User: The target is Ribonuclease P protein component 4.

Target sequence: MDNKDAHRIAKKRIEYLLALAESEALRDNFLRGKRYVELARRIGLRTNTSMPKGFMYCRKCLNPLIPGKNCHVRLRSNRVVIHCHNCGNIKRIPYLKEKRKAKKCQGFQEPS

Starting minibinder sequence: MSKYEKELNRLGDKLFDAKSKKSIESTVKEIFEVREKISKKFSSDEIKELLSELKSALIKILKQKTESDRLIYGLIIIELFIKIGLAINQ

Predicted structure:
């Protein structure tokens, strides 16, 4: 037995739990959804297995995030802003950063 | 969330945190007790099958020699708890 086997098994379990978490959150079962995210995080910590990058959850309260149900997603300037309604946490994700840096020295011009 | 789901969650955490053979054996005993309560309360074929799978996994975790092998069976047991909890709420 080695850590590769435990890591592989843990990755599958984490993916299963996060799919369940999303499904429960879509049904407004946020208590169960949070439990599954918490458990996925604990399994990952125990087995050195990272959470999938594409899964939306609140890093403060660990609820799975479903836009329009328990969070708002807004576009502000060059950022995606995600506001968790359960705990109030706000996450800001930058985008299109490289296209904006060259325009600052020439005054205010909209990049396109 | 049902009282059975809450108890399975507690025991799953306890099993996952258990580091010694003695604490694993004690936690397995508690899980068998909850399994019996669920068996008396629920009669669906799905729940019966999941409880049978749980019994097999509990016997196997007790036979493992290494912490890593016990961790693998712990993960299997936790998944069974989740499936049992979902089946109870149908």
């Amino acid at each position: 037995m080695d850590n590769k086997d435990a890591h592989r098994i843990a990755k599958k379990r984490i993916e299963y739990l996060l799919a369940l978490a999303e499904s429960e959150a879509l049904r407004d079962n946020f208590l169960r959804g949070k439990r599954y995210v918490e458990l996925a995080r604990r399994i990952g910590l125990r087995t050195n297995t990272s959470m999938p990058k594409g899964f939306m959850y609140c890093r403060k309260c660990l609820n799975p995030l479903i836009p329009g149900k328990n969070c708002h997603v807004r576009l502000r300037s060059n950022r995606v802003v995600i506001h968790c309604h359960n705990c109030g946490n706000i996450k800001r994700i930058p985008y299109l950063k490289e296209k904006r840096k060259a325009k600052k020295c020439q005054g205010f011009q909209e990049p396109s | 969330m049902s009282k059975y789901e809450k108890e399975l969650n507690r025991l799953g955490d306890k099993l996952f945190d258990a580091k010694s053979k003695k604490s694993i054996e004690s936690t397995v005993k508690e899980i068998f007790e909850v399994r019996e309560k669920i068996s008396k309360k629920f009669s669906s074929d799905e729940i019966k099958e999941l409880l049978s799978e749980l019994k097999s996994a509990l016997i196997k975790i007790l036979k493992q020699k290494t912490e890593s092998d016990r961790l693998i069976y712990g993960l299997i047991i936790i998944e069974l708890f989740i499936k049992i909890g979902l089946a109870i709420n149908q």

Reply: All structures and binding outcomes here are computed predictions, with no experimental measurements behind them.

User: What happens with K19R in a binder loop and E79N in helix 4?

Reply: The pair is predicted to strengthen binding. Arg19, like the lysine before it, sits near the positive target Arg46, but now also rests against it. Asn79 still touches target Arg13, though it loses Glu79's salt bridge there and its contact with target Tyr16. Binder Ile72 also gains a contact with target Ala6. Added packing may outweigh the lost bridge, but neither mutation can be credited alone. This design becomes the template for further mutations.

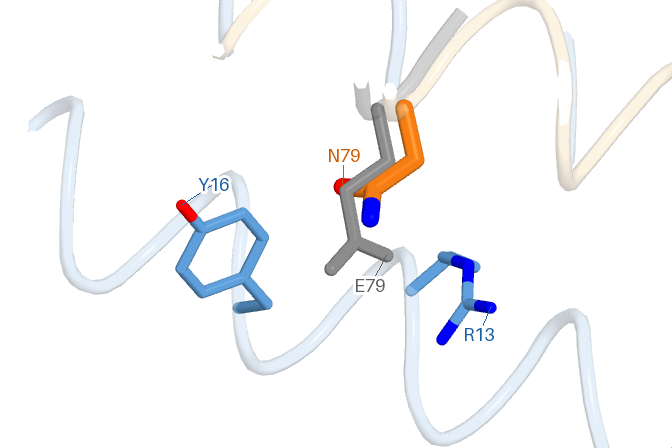
E79N near target Arg13 and Tyr16, with the old side chain gray, the new one orange and target residues blue. Only one of the repeated predictions is pictured each time, with dashes for its possible hydrogen bonds; the text follows the consensus of the predictions, so the two can differ.

User: What about N9D in helix 1?

Reply: N9D is predicted to weaken binding, so the template keeps Asn9. The asparagine lies against target Arg35 and hydrogen-bonds to it, partly through backbone. Aspartate stays in contact but trades those bonds for a salt bridge. The neutral amide's hydrogen bonding apparently suits this spot better than an opposite charge does.

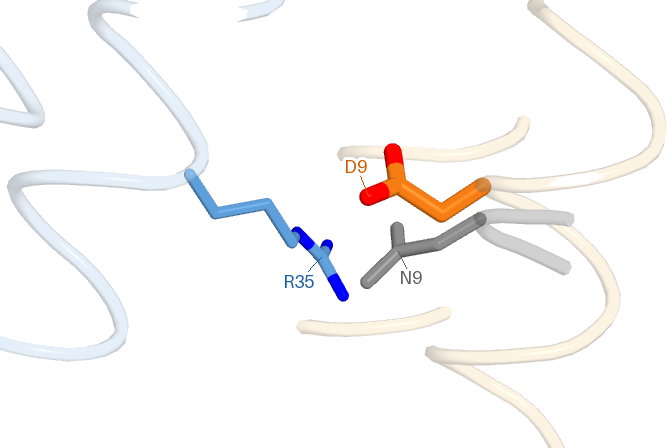
N9D beside target Arg35.

User: How do F16D and D17W, both in helix 1, fare?

Reply: They are predicted to weaken binding greatly, and neither is kept. In the template, Phe16 nestles against target Arg42, Ile43 and Arg46, while Asp17 forms a salt bridge with Arg42. The new design cannot be placed reliably, so its contacts are unknown. Removing both a hydrophobic contact and an existing charge pair is a plausible cause.

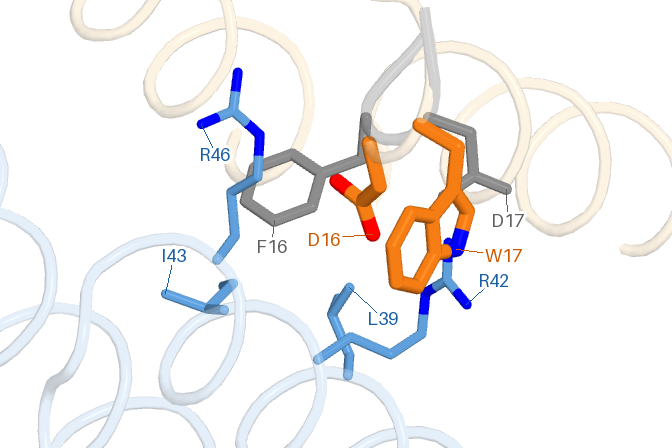
F16D and D17W overlaid on the template's pose, with target Leu39, Arg42, Ile43 and Arg46.

User: And F16Q with the loop mutation R19E?

Reply: Much weaker binding is predicted, leaving the template unchanged. Glutamate might seem a better neighbor for target Arg46 than binder Arg19 is, but no dependable binding arrangement emerges. Glutamine also puts a polar group where Phe16 meets target Ile43 and the nearby arginines. That could be the cost, although the loss of Arg19's packing may matter too.

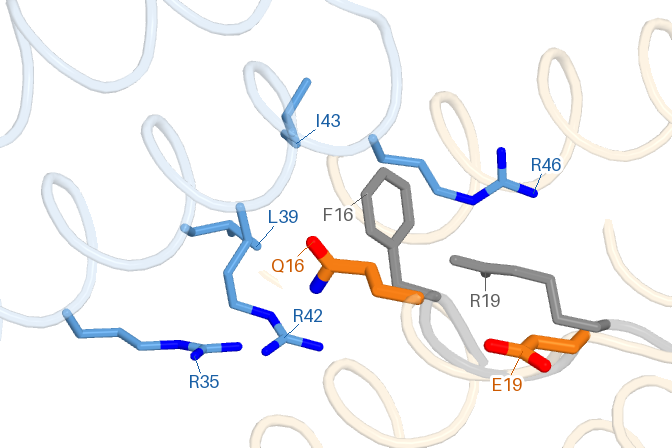
F16Q and R19E overlaid on the template's pose, with target Arg35, Leu39, Arg42, Ile43 and Arg46.

User: What does I76A do in helix 4?

Reply: Predicted binding stays about the same. Binder Ile76 only grazes target Arg13, and alanine makes no lasting contact, so the larger side chain seems to add little to the interface. The template retains Ile76.

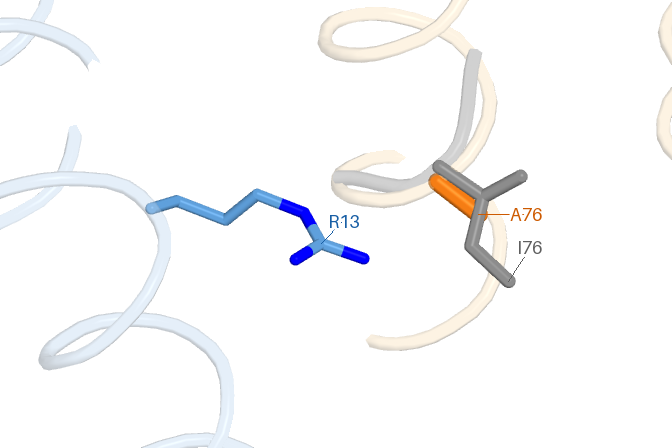
I76A with target Arg13.

User: How about L71F, in the same helix?

Reply: This mutation is predicted to strengthen binding, and it joins the template. Phe71 lies against target Arg46 and Thr47, as leucine does, and its flat ring may offer the arginine a broader surface. Contacts also shift along the helix: binder Leu86 gains target Arg32, binder Leu75 loses target Ile9 and Ala10, and binder Ile82 loses target Leu17. The benefit may therefore involve how the whole helix sits.

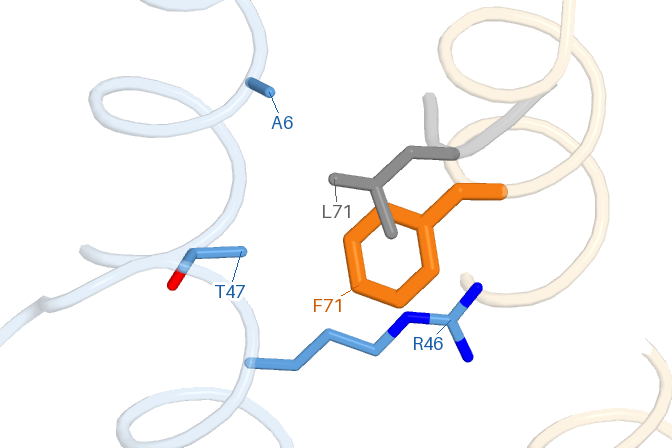
L71F with target Ala6, Arg46 and Thr47.

User: What comes of K21E in helix 2 plus S68M in helix 4?

Reply: The prediction shows no real change in binding. Neither lysine nor glutamate at binder position 21 engages the target steadily. Ser68 brushes target Met1, Asp2 and Ala6, whereas methionine settles against Ala6. That firmer contact brings no evident net gain, and neither mutation is carried forward.

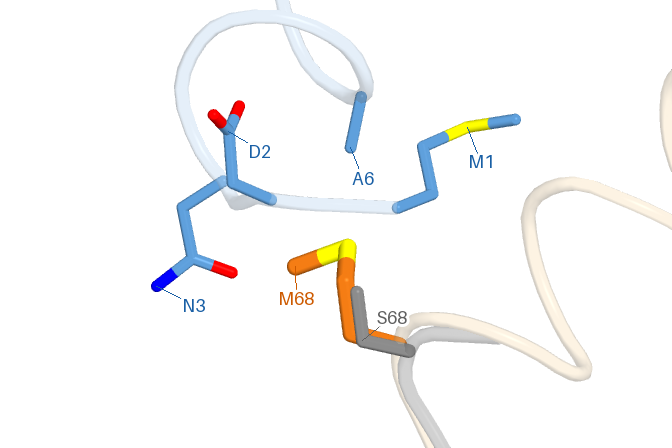
S68M with target Met1, Asp2, Asn3 and Ala6.

User: What if helix 4 takes N79R?

Reply: Binding is predicted to weaken, so Asn79 stays. In the current template it touches target Arg13 and Tyr16. With arginine, the binder adopts a different pose, in which Arg79 meets target Arg32 instead. A long, positive side chain may be hard to accommodate beside Arg13, where both glutamate and asparagine can sit.

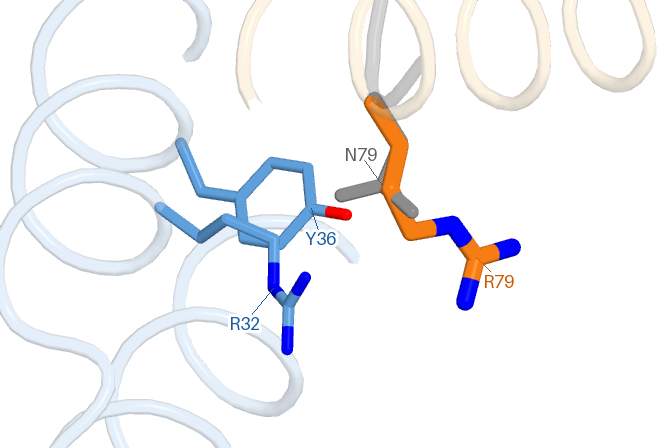
N79R with target Arg32 and Tyr36, the old binder overlaid on the new pose.

User: What is the result of D13Y in helix 1 with L86E in helix 4?

Reply: Together they are predicted to weaken binding sharply, and both are dropped. The template's Asp13 forms salt bridges with target Arg35 and Arg42, and its Leu86 leans on target Arg32. Tyrosine removes the charge behind those bridges, while glutamate replaces a hydrophobic side chain. The modelled complex is too uncertain to show new contacts, and either mutation could be responsible.

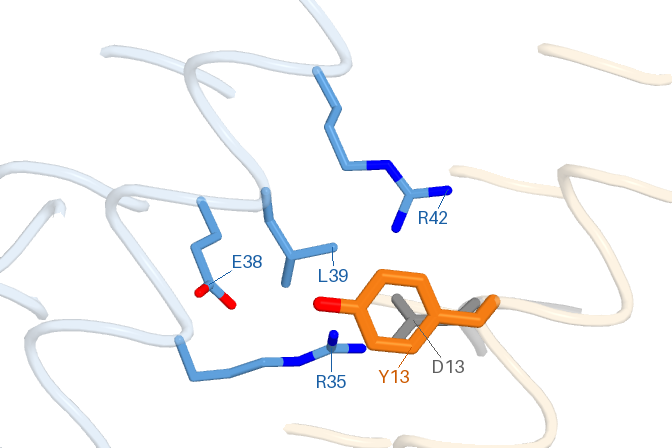
D13Y overlaid on the template's pose, with target Arg35, Glu38, Leu39 and Arg42.

User: How does F16V in helix 1 compare?

Reply: F16V is predicted to strengthen binding and enters the template. Valine keeps the packing against target Arg42 and Ile43 and the backbone hydrogen bond to target Arg46, giving up the ring's packing on Arg46. Meanwhile, binder Asp13 gains packing against Arg42, binder Ala18 gains a backbone hydrogen bond to Arg46, and binder Glu67 reaches target Met1. A smaller hydrophobic side chain may let its neighbors settle closer.

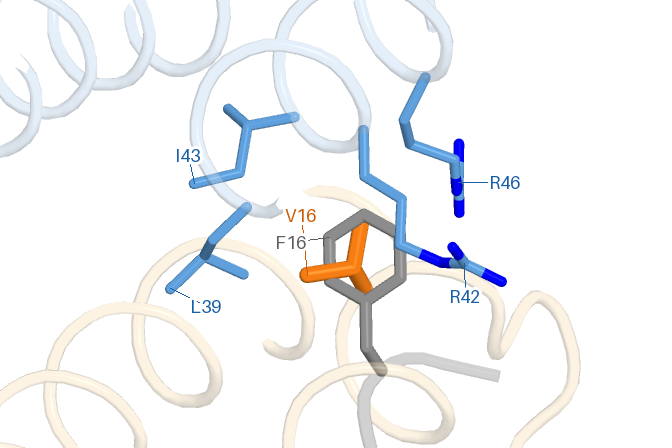
F16V with target Leu39, Arg42, Ile43 and Arg46.

User: And K6R, also in helix 1?

Reply: It leaves predicted binding essentially unchanged. Both side chains are positive and neither holds a contact with the target, so the swap appears neutral. The template keeps Lys6.

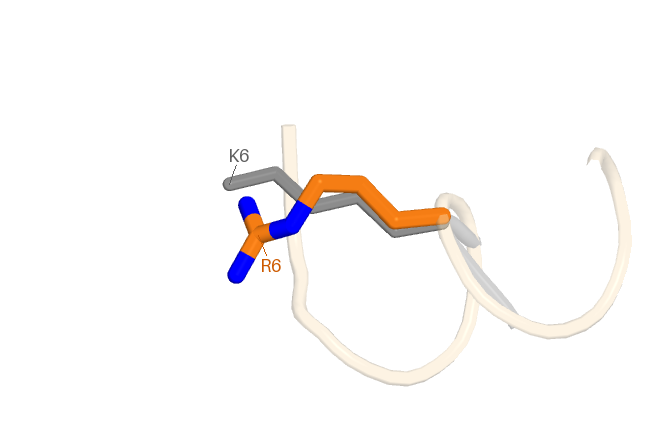
K6R, with no target residue near enough to draw.

User: What does F32Y in helix 2 do?

Reply: Binding is expected to be about the same. Binder position 32 has no stable target contact with either ring, which suggests that the added hydroxyl finds no partner there. Phe32 remains.

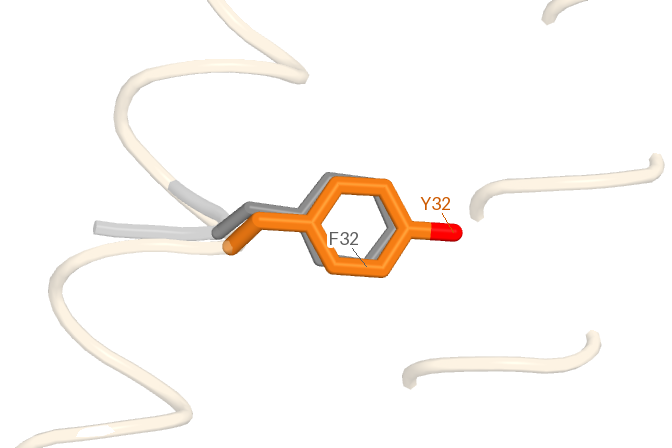
F32Y, with no target residue within drawing range.

User: What about V16I in helix 1 combined with I82F in helix 4?

Reply: This combination is predicted to weaken binding severely, so the template stands. Its Val16 fits against target Arg42 and Ile43, and its Ile82 against target Tyr36. Both replacements are hydrophobic but larger, so crowding is possible, though the design has no trustworthy pose to confirm it. Position 16 accommodates phenylalanine in earlier templates, so size there is an incomplete explanation, and the two effects cannot be separated.

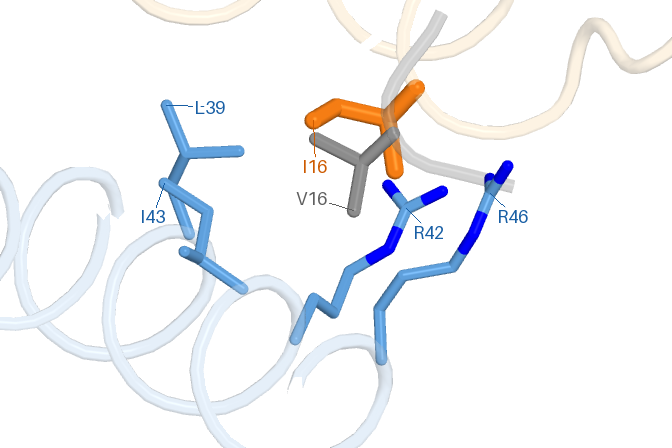
V16I with target Leu39, Arg42, Ile43 and Arg46.

User: How does the loop mutation A18G turn out?

Reply: No appreciable change in binding is predicted. Glycine preserves the backbone hydrogen bond that binder Ala18 makes to target Arg46, consistent with a contact that needs no side chain. The template stays with alanine.

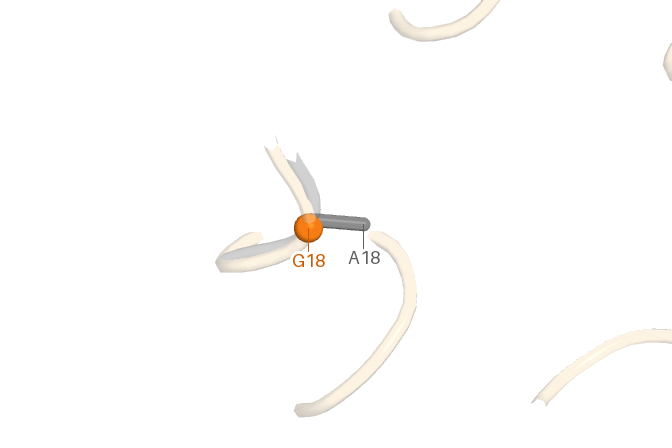
A18G, shown without target residues.

User: What happens with D13P in helix 1?

Reply: D13P is predicted to weaken binding drastically and is not adopted. Binder Asp13 bridges to target Arg35 and Arg42 and also lies against Arg42, while the proline design has no reliable placement. This single mutation points to position 13 as important, but the cause could be the lost charge, proline's tendency to disrupt helices, or both.

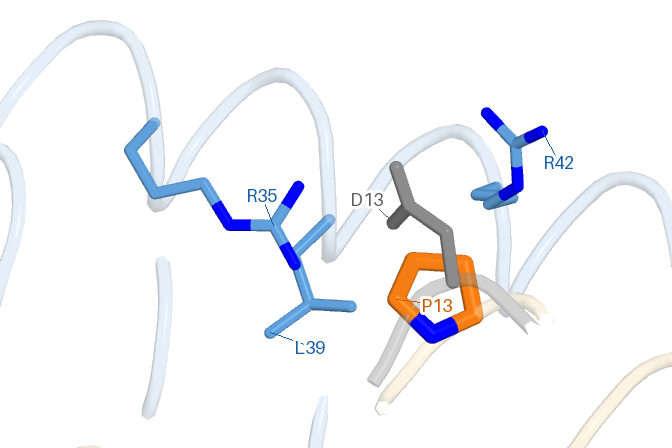
D13P overlaid on the template's pose, with target Arg35, Leu39 and Arg42.

User: And I38V in helix 2 with E49M in helix 3?

Reply: Predicted binding holds roughly level. Neither binder position makes a persistent target contact before or after, which probably explains why trimming one side chain and removing the other's charge matters so little. Neither mutation is kept.

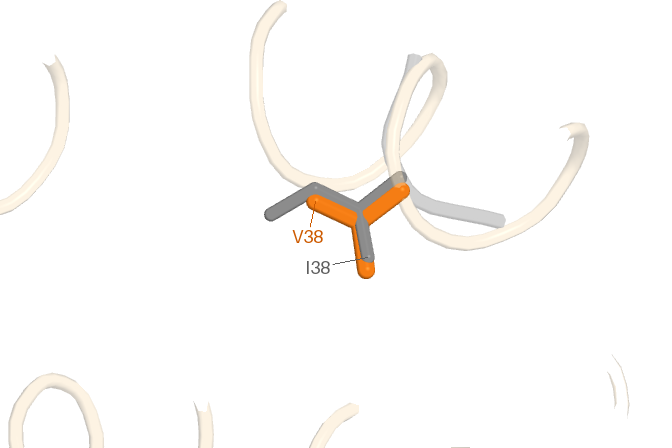
I38V, with no target residue close enough to show.

User: Which design is best overall?

Reply: The template carrying F16V, K19R, L71F and E79N, which is predicted to bind far more strongly than the starting design and has a confidently modelled interface.

Final sequence: MSKYEKELNRLGDKLVDARSKKSIESTVKEIFEVREKISKKFSSDEIKELLSELKSALIKILKQKTESDRFIYGLIIINLFIKIGLAINQ

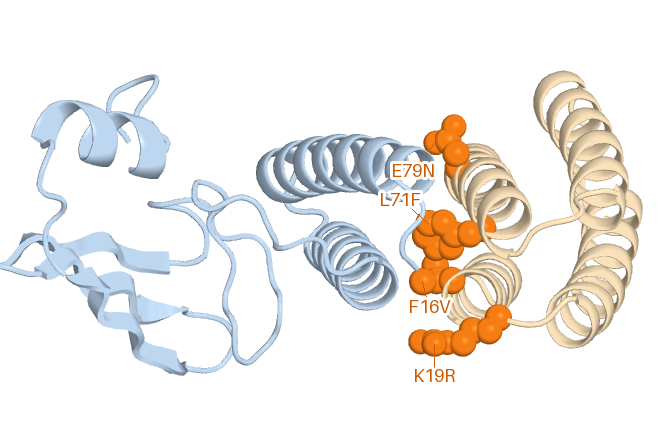
The whole final complex, with the target pale blue, the binder pale orange and side chains that differ from the start as orange spheres.

User: What does this target want from a binder?

Reply: The predictions favor acidic and hydrogen-bonding side chains along binder helix 1, facing the target's arginines. Binder Glu5 pairs with target Arg32, Asp13 with target Arg35 and Arg42, and Asp17 with target Arg42. Charge matching has limits, since neutral Asn9 does better than aspartate against target Arg35. Binder position 16 favors compact, hydrophobic valine, and backbone hydrogen bonds from positions 16 and 18 hold target Arg46.

On helix 4, the favored design offers mostly hydrophobic side chains: aromatic Phe71 against target Met1, Arg46 and Thr47, then Ile72, Leu75, Ile78, Ile82 and Leu86 across a target surface that includes Ile9, Ile43, Leu39, Tyr36 and Arg32. Binder Arg19 and Asn79 are supported only as a pair.

The predictions argue against proline at binder position 13 and arginine at 79. On the less direct evidence of paired mutations, they also discourage polar residues at 16, giving up the acids at 13 or 17, glutamate at 19 or 86, and enlarging 16 and 82 together. Mutations at positions with little or no target contact leave predicted binding about where it is.